# Mutating a minibinder against AP complex subunit sigma

The target is AP complex subunit sigma from Biomphalaria glabrata.

Target sequence: MILFCFIVNKQGRIRLRRNYQHVQEKERELRDTAVINKCLMRSKKQCNFFSHDNMTVVYKMFTTLTLICGTTKDENELAIQELLNVFMDCIATYFQHVSELDIVYNIERVYIILDELIANGCVAYTSKERALVPLQLIDAGS

Starting minibinder: SEEEEIRRAIREHYLREPPYSPEEQLEIVEDLIEQESELYAEYYAEFKKSKGKDSAKYLKLVNKYKKYLKVLREEREEILAKINN

Co-folded model of the target and the binder:
Amino acid sequence: MILFCFIVNKQGRIRLRRNYQHVQEKERELRDTAVINKCLMRSKKQCNFFSHDNMTVVYKMFTTLTLICGTTKDENELAIQELLNVFMDCIATYFQHVSELDIVYNIERVYIILDELIANGCVAYTSKERALVPLQLIDAGS
Amino acid sequence: SEEEEIRRAIREHYLREPPYSPEEQLEIVEDLIEQESELYAEYYAEFKKSKGKDSAKYLKLVNKYKKYLKVLREEREEILAKINN
């Protein structure tokens, strides 16, 4: 099960957050801070996943941003790495080339992409082409 | 306008929380200007090399980052006025 998904900047500021497991706000904030700090302290030579408490954390850096997923231990970390690759590819395809400001200014569109890829903490099995359909419809209808 | 929407997004997502001093806000805006300026310069160089369909694509990106920079520079000037008062 996927427990949460973040996009954070170099300073650890959260730009996108989805929580798929209900946790009290204080406990969630402590967890999120600890996970983000661990991700940002890792070297480029280290693998893109690690254990944190009873979770596996999988992350991927692209541009000045870092994508982070926390999962239960029974989740396949390689499958989550591929999910983050698909998410990054969707963002890059939609925006062409991505600055942090592109994400922040268009955050609702990024949430639409994410919600096609993850439903109730489960990987929705989708291609990039399928994940972008809701945005194509919104842009055509406007 | 699109520029007003960009300005609102900058203020809401970068400058409002936690409460920042004008000096801290200036540092944030100057960092954003540096980042967007690097992207502008990169795509301007690609535009100058490009032909046909690629030229139109790169021009759209150049114009997007130019608009981001215009709004960021305007915000910087407002913050500088607060510091100097």

All structures here are computed, and every effect on binding is inferred from those models rather than measured.

## Helix 1 and the target's E100 to Y105 stretch

The first variant combines E5->S and Y14->F in the binder's helix 1. E5 packs against and hydrogen-bonds to target Y105, while Y14 lies against target R15, E100 and V104 and hydrogen-bonds to E100. Predicted binding is improved, and this variant becomes the baseline. Both hydrogen bonds disappear, but S5 still touches Y105, and F14 contacts the target's E100, L101 and V104. Nonpolar packing may matter more here than those bonds, though neither mutation is tested alone.

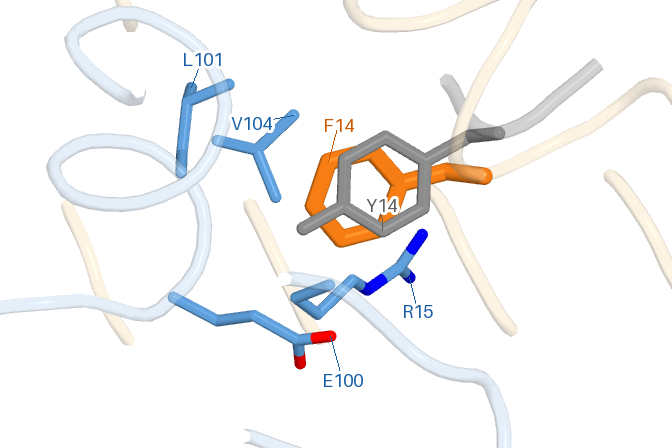
Y14->F beside target R15, E100, L101 and V104, with the old side chain gray, the new one orange and target residues blue. Only one of the repeated predictions is pictured each time, with dashes for its possible hydrogen bonds; the text goes by what most predictions agree on, which may be fewer bonds.

Next come E12->K in helix 1 and E46->L in helix 2, replacing glutamates that have no lasting contact with the target. Predicted binding is essentially unchanged, so the baseline stays. The new side chains do not engage the target either, which probably explains the tolerance.

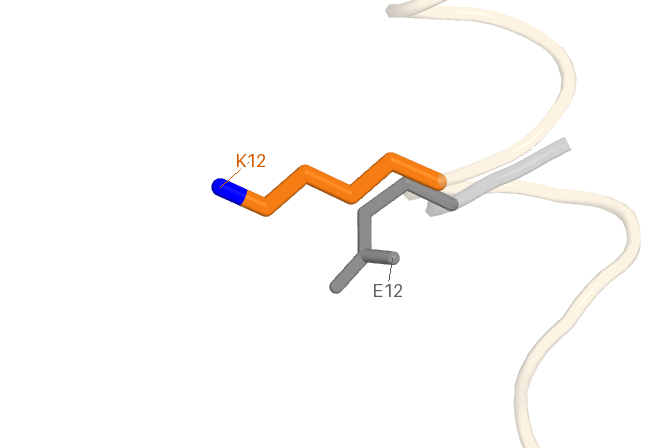
E12->K, with no target residue near enough to draw.

I10->L in helix 1 is paired with E36->R in helix 2. Both original residues pack against target L101, and E36 also hydrogen-bonds to target S99 while sitting near the like-charged D102. The variant is predicted to destabilize the complex severely and is dropped. No reliable binding arrangement emerges. Arginine might seem a good partner for D102, but its bulk, or leucine's different branching, may disturb the fit around L101.

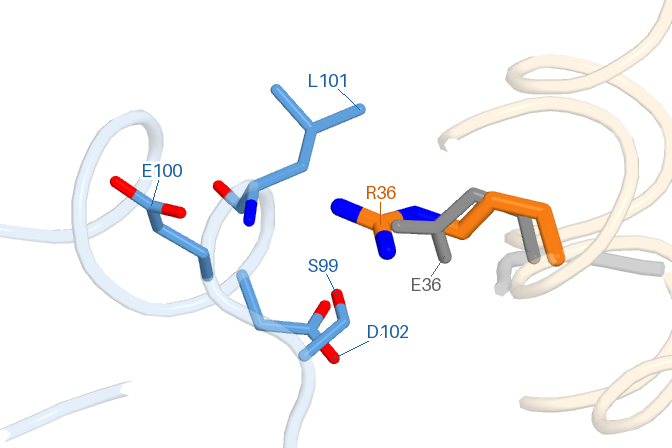
E36->R overlaid on the earlier pose, with target S99, E100, L101 and D102.

E2->R and S5->R put arginines at the start of helix 1, where E2 grazes target Y105 and S5 rests against it. This variant underperforms in silico and is set aside. R2 still only grazes the ring and R5 still packs on it, so the contacts do not explain the decline.

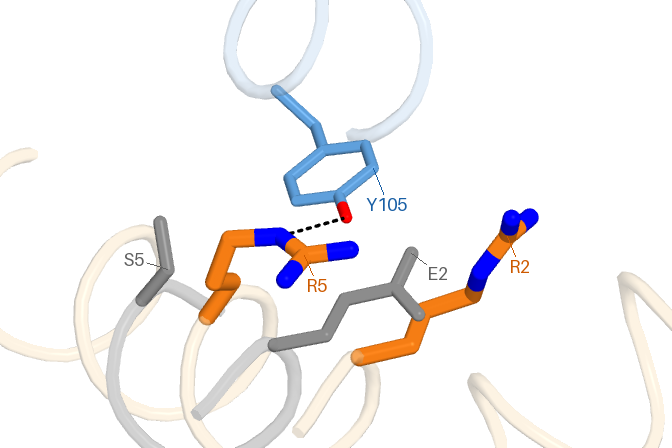
S5->R and E2->R beside target Y105.

## Around the target's H97, L101, D102 and R13

E42->S in helix 2 accompanies L72->W in helix 3. E42 only brushes target H97, and L72 makes similarly light contact with target L101. The pair is expected to reduce affinity, and the baseline holds. The model cannot place this variant with confidence. Tryptophan may be too large for the space beside L101, although the serine could also contribute.

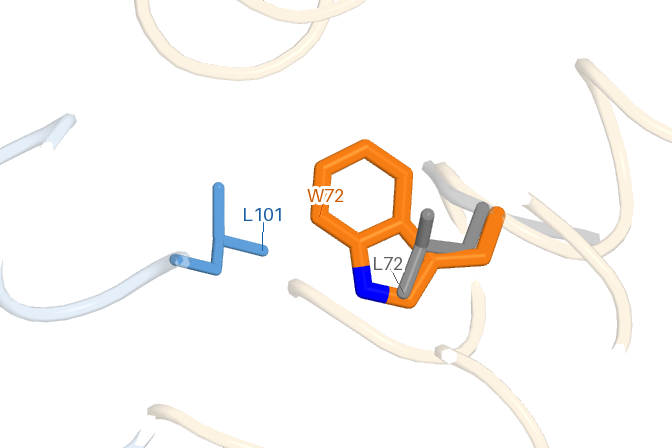
L72->W superimposed on the earlier pose, next to target L101.

K64->N replaces a helix 3 lysine that forms a salt bridge with target D102. Predicted binding stays about level, and the lysine is retained. N64 makes no persistent contact, while binder L61 picks up packing against target Q96. The salt bridge seems dispensable in this setting, or its loss is offset by the new packing.

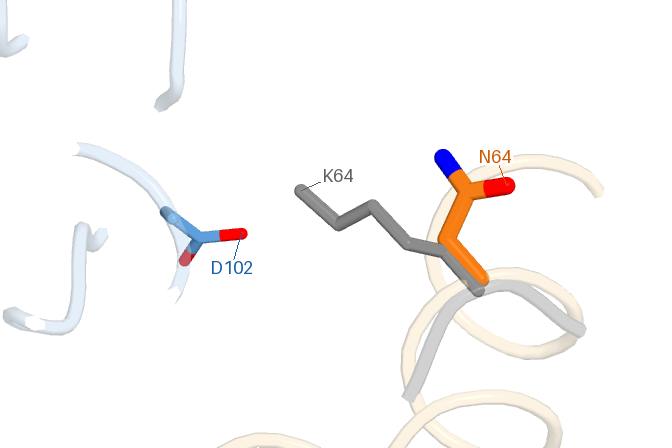
K64->N near target D102.

In the loop after helix 1, E17->W changes a residue that makes a backbone hydrogen bond with target R13. The variant performs much like the baseline in silico and is not adopted. W17 keeps the bond, and binder L61 again meets target Q96. A bond made through the main chain can survive a very different side chain, and the indole finds no packing partner on the target.

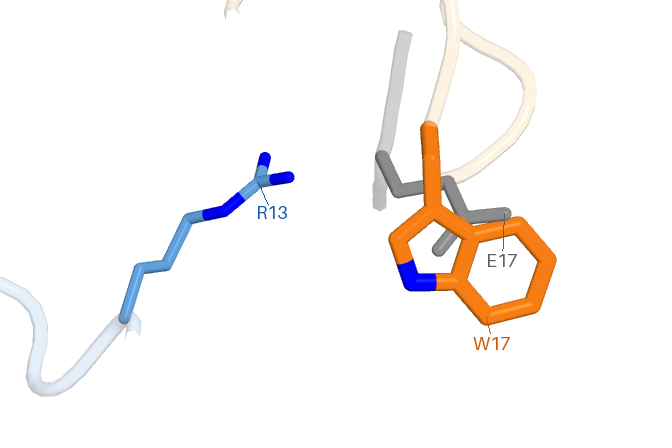
E17->W beside target R13.

Back in helix 1, E2->D is combined with F14->N. E2 skims target Y105, whereas F14 packs against target E100, L101 and V104. Predicted binding is sharply reduced, with no dependable pose, and the variant is discarded. The likelier cause is the exchange of an aromatic ring for a small polar amide beside hydrophobic L101 and V104, though this pair alone cannot establish that.

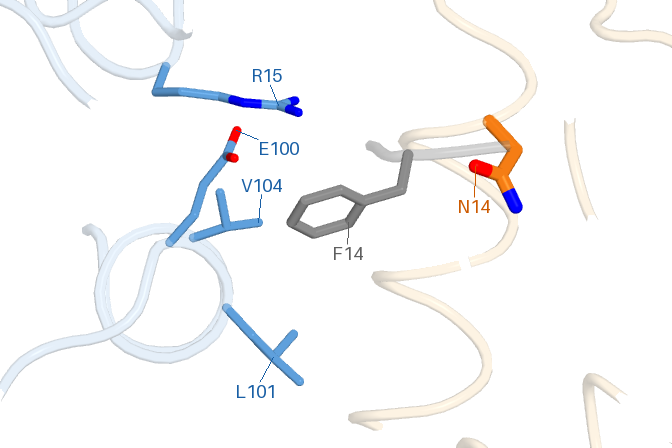
F14->N laid onto the earlier pose, with target R15, E100, L101 and V104.

L39->H and Y43->M alter successive turns of helix 2. L39 packs against target H97 and S99, and Y43 lies against H97 and hydrogen-bonds to its backbone. Together they are predicted to stabilize the complex substantially, and both enter the baseline.

H39 and M43 preserve the packing, while helix 3 changes its contacts. Binder K64 now hydrogen-bonds to the backbone of target H97 and packs on D102, and binder K57 reaches target Q96. Binder E36 loses its packing on target L101, and binder Y65 its hydrogen bond to D102. Flexible methionine may let helix 3 settle closer than tyrosine allows, but the credit belongs to the pair.

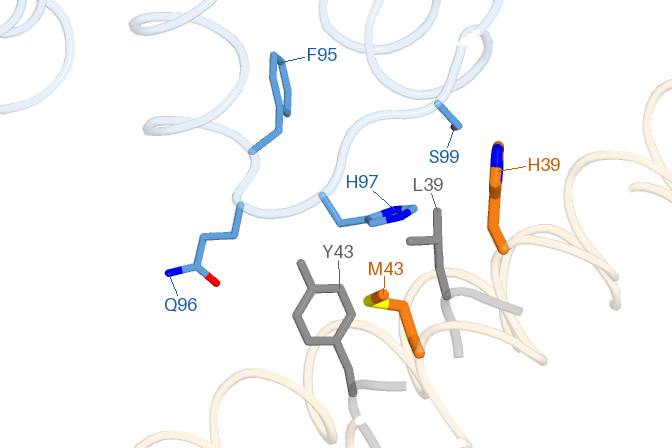
L39->H and Y43->M with target F95, Q96, H97 and S99.

The next variant carries I6->F in helix 1 and K57->E in helix 3, whose original residues pack against target Y105 and Q96, respectively. It underperforms the baseline in silico and is not kept. F6 reaches both L101 and Y105 on the target, but binder A9 and I10 lose their packing there, and E57 scarcely reaches Q96. Binder E36 trades its hydrogen bond to target S99 for contact with L101. The larger ring may gain its contact by displacing its neighbors.

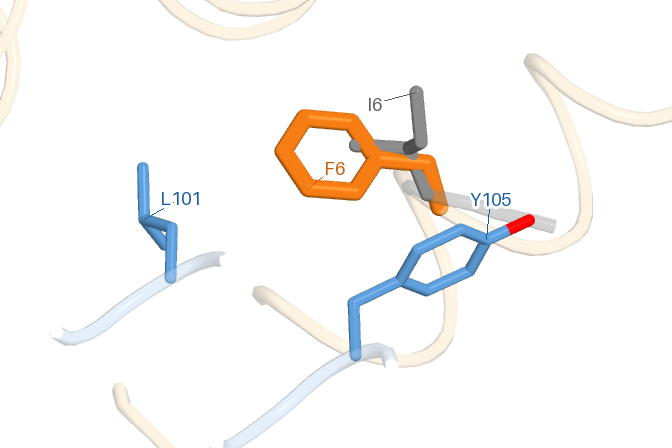
I6->F against target L101 and Y105.

## Helices 1 and 2 and the target's K10 to R15 segment

Q35->D and E36->S change adjacent positions in helix 2. Q35 lightly touches target K10, T64 and E100, and E36 hydrogen-bonds to target S99. The combination is expected to enhance affinity and becomes the new baseline.

The binder shifts on the target. D35 hydrogen-bonds to target T64 and the backbone of E100, packing against E100 despite their shared charge, while S36 just grazes target L101. Binder E27 and D31 form salt bridges with target R13, and D31 also packs on Q11. In exchange, binder H13 loses its backbone bond to target R15, and binder F14 leaves R15 and E100. The shorter side chains plausibly let helix 2 bring its acids to the target's basic residues.

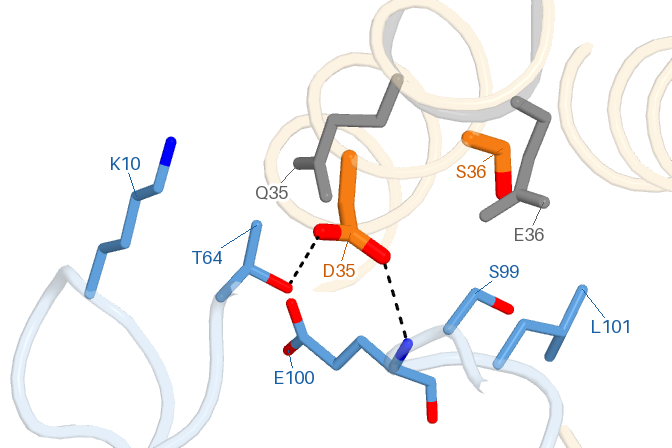
Q35->D and E36->S among target K10, T64, S99, E100 and L101.

S36->G and E38->V follow on the same helix. S36 has only its slight contact with target L101, while E38 forms a salt bridge with target K10. Predicted binding falls steeply, so both are rejected. G36 still grazes L101, but V38 has no stable partner. Helix 1 rearranges its packing, with binder I10 leaving L101, and binder K64 loses its bond to target H97. The missing salt bridge may be responsible, and glycine and valine are also poorer helix formers than the residues they replace.

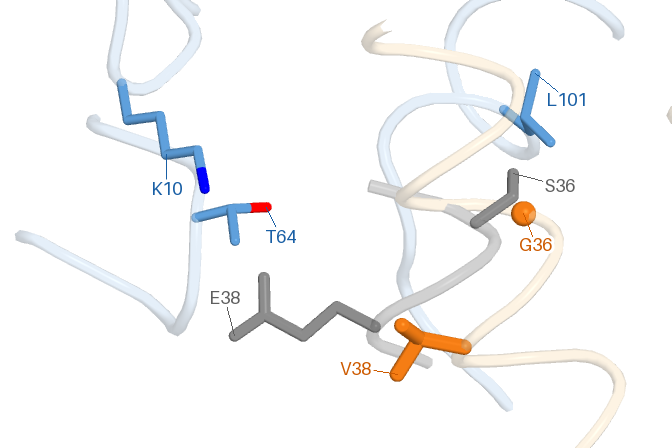
E38->V and S36->G with target K10, T64 and L101.

A9->Y in helix 1 is tested with D31->H in helix 2. A9 rests on target Y105, and D31 packs on target Q11 and pairs its charge with R13. The variant is predicted to destabilize the complex strongly and goes no further. Y9 still contacts Y105, and H31 keeps Q11 and hydrogen-bonds to target E100. However, neither position 31 nor binder E27 now bridges to R13, and binder L32 and D35 lose packing. Removing the acid probably undermines this charged cluster, though the bulky tyrosine may share the blame.

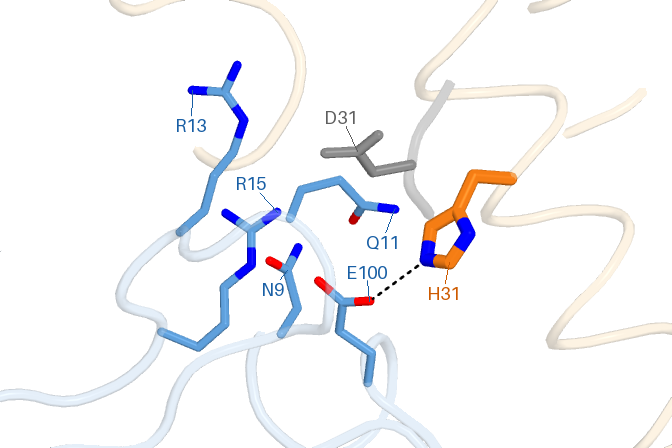
D31->H surrounded by target N9, Q11, R13, R15 and E100.

H13->F is a single mutation in helix 1, where the histidine hydrogen-bonds to target R15 and packs on V104. It outperforms the baseline in silico and is carried forward. F13 gives up the hydrogen bond and packs against both residues. Binder I28 also gains contact with target R15, and binder D31 adds a salt bridge to R15 and packing on R13. A nonpolar ring likely suits the surface formed by valine and the long arginine side chain.

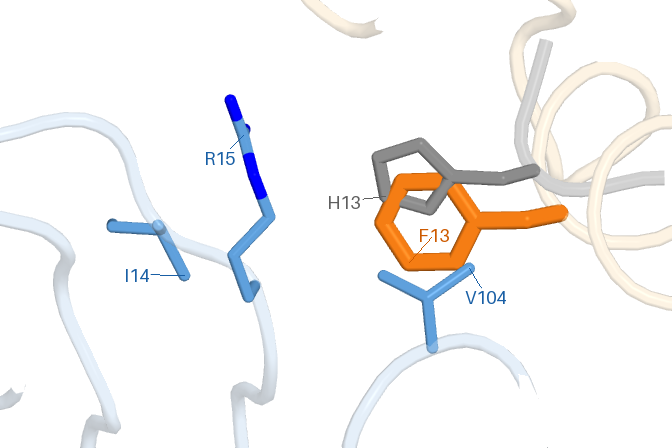
H13->F beside target I14, R15 and V104.

## The target's T64, H97, E100 and Y105

I6->L in helix 1 comes with H39->G in helix 2. I6 packs against target L101 and Y105, while H39 now hydrogen-bonds to target T64 as well as packing on H97 and S99. A large loss of affinity is predicted, and the baseline stands. L6 keeps the same partners, but G39 hardly reaches H97. Binder I28 loses target R15 and binder D31 its bond to target N9, although some hydrogen bonds appear elsewhere. Removing the side chain at 39 is the more plausible cause, since it strips away packing and may loosen the helix.

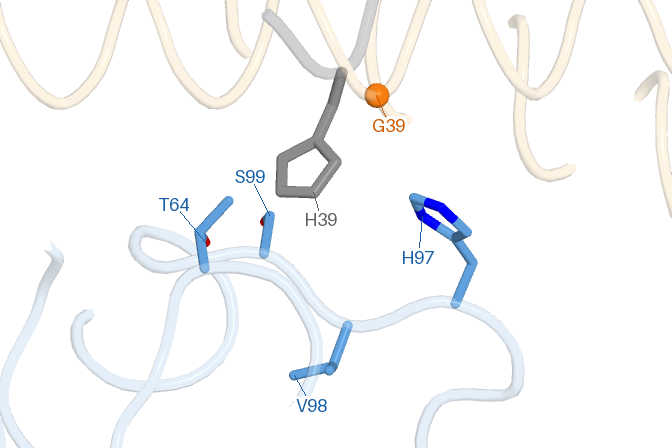
H39->G near target T64, H97, V98 and S99.

I28->Y and D31->Y place two aromatic rings on helix 2. I28 packs on target R15. D31 lies near target E100, hydrogen-bonds to N9, packs on Q11 and R13, and forms salt bridges with R13 and R15. This variant underperforms badly in silico and is abandoned. The pose moves, and both tyrosines pack against and hydrogen-bond to target E100, with Y28 also touching V104 and Y31 touching T64. Binder P18 and P19 take up contact with target R13 as binder E27 loses it. These new contacts apparently cannot replace the charge pairing with the arginines.

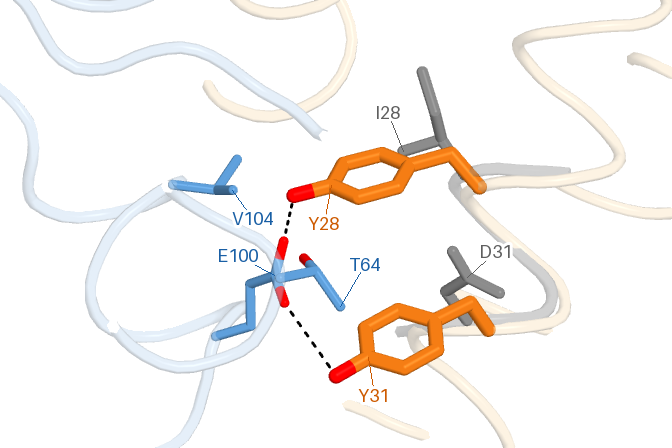
D31->Y and I28->Y with target T64, E100 and V104, the old binder overlaid on the new pose.

E2->D, now on its own, shortens the helix 1 residue that brushes target Y105. Predicted binding is practically unchanged, and E2 stays. D2 makes the same marginal contact, and binder S5 gains a hydrogen bond to Y105. This tolerance suggests that F14->N drove the earlier loss, although the baseline has since changed.

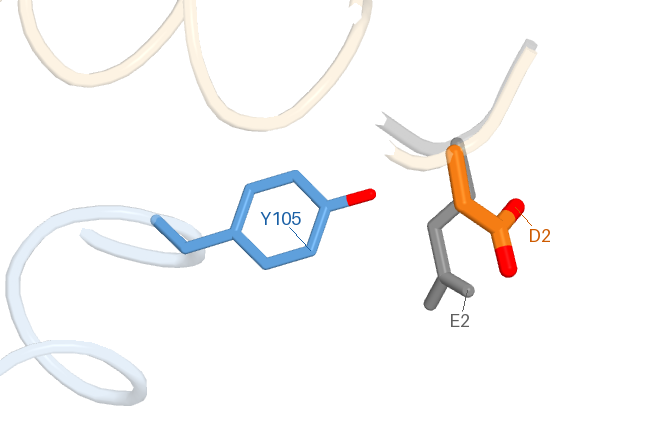
E2->D next to target Y105.

## What this target wants from a binder

The best design carries E5->S, H13->F, Y14->F, Q35->D, E36->S, L39->H and Y43->M. It far outperforms the starting design in silico, and its interface is modelled with confidence.

Final sequence: SEEESIRRAIREFFLREPPYSPEEQLEIVEDLIEDSSEHYAEMYAEFKKSKGKDSAKYLKLVNKYKKYLKVLREEREEILAKINN

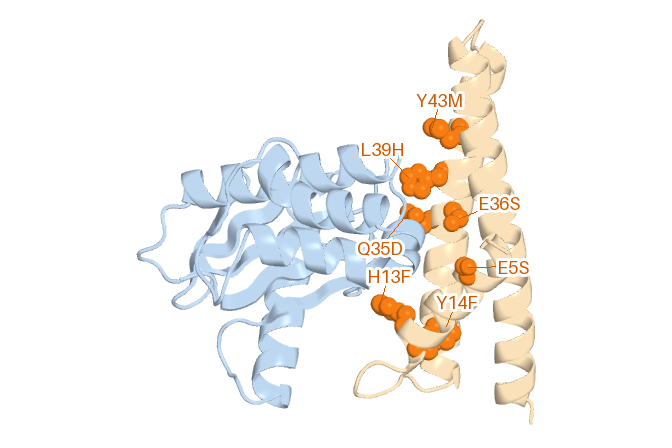
The final complex, with the target pale blue, the binder pale orange and side chains that differ from the start as orange spheres.

The predictions favor a largely nonpolar face against the target's L101, V104 and Y105. Binder I6, A9, I10, L32, Y68 and L72 provide it, with a small serine at 5 and phenylalanine at 13 spanning target V104 and R15. Phenylalanine is also retained at 14, although it has no steady contact in the final pose.

Opposite the target's basic segment, the models favor acids on helix 2: E27 for target R13, D31 for R13 and R15, and E38 for K10. Short polar residues work together at binder positions 35 and 36, with D35 bonding to target T64 and the E100 backbone. Around target H97 and S99, the preferred binder pair is H39 and M43, supported by L61, K64 and Y65, while binder Y68 hydrogen-bonds to target D102.

The predictions disfavor variants that remove the acids at binder positions 31 or 38, put glycine at 36 or 39, introduce asparagine at 14 or arginine at 5 or 36, or add aromatic bulk at 6, 9, 28 or 72. These warnings all come from paired mutations, so individual blame remains uncertain. The changes tried at 12, 17, 46 and 64, and aspartate at 2, make little predicted difference.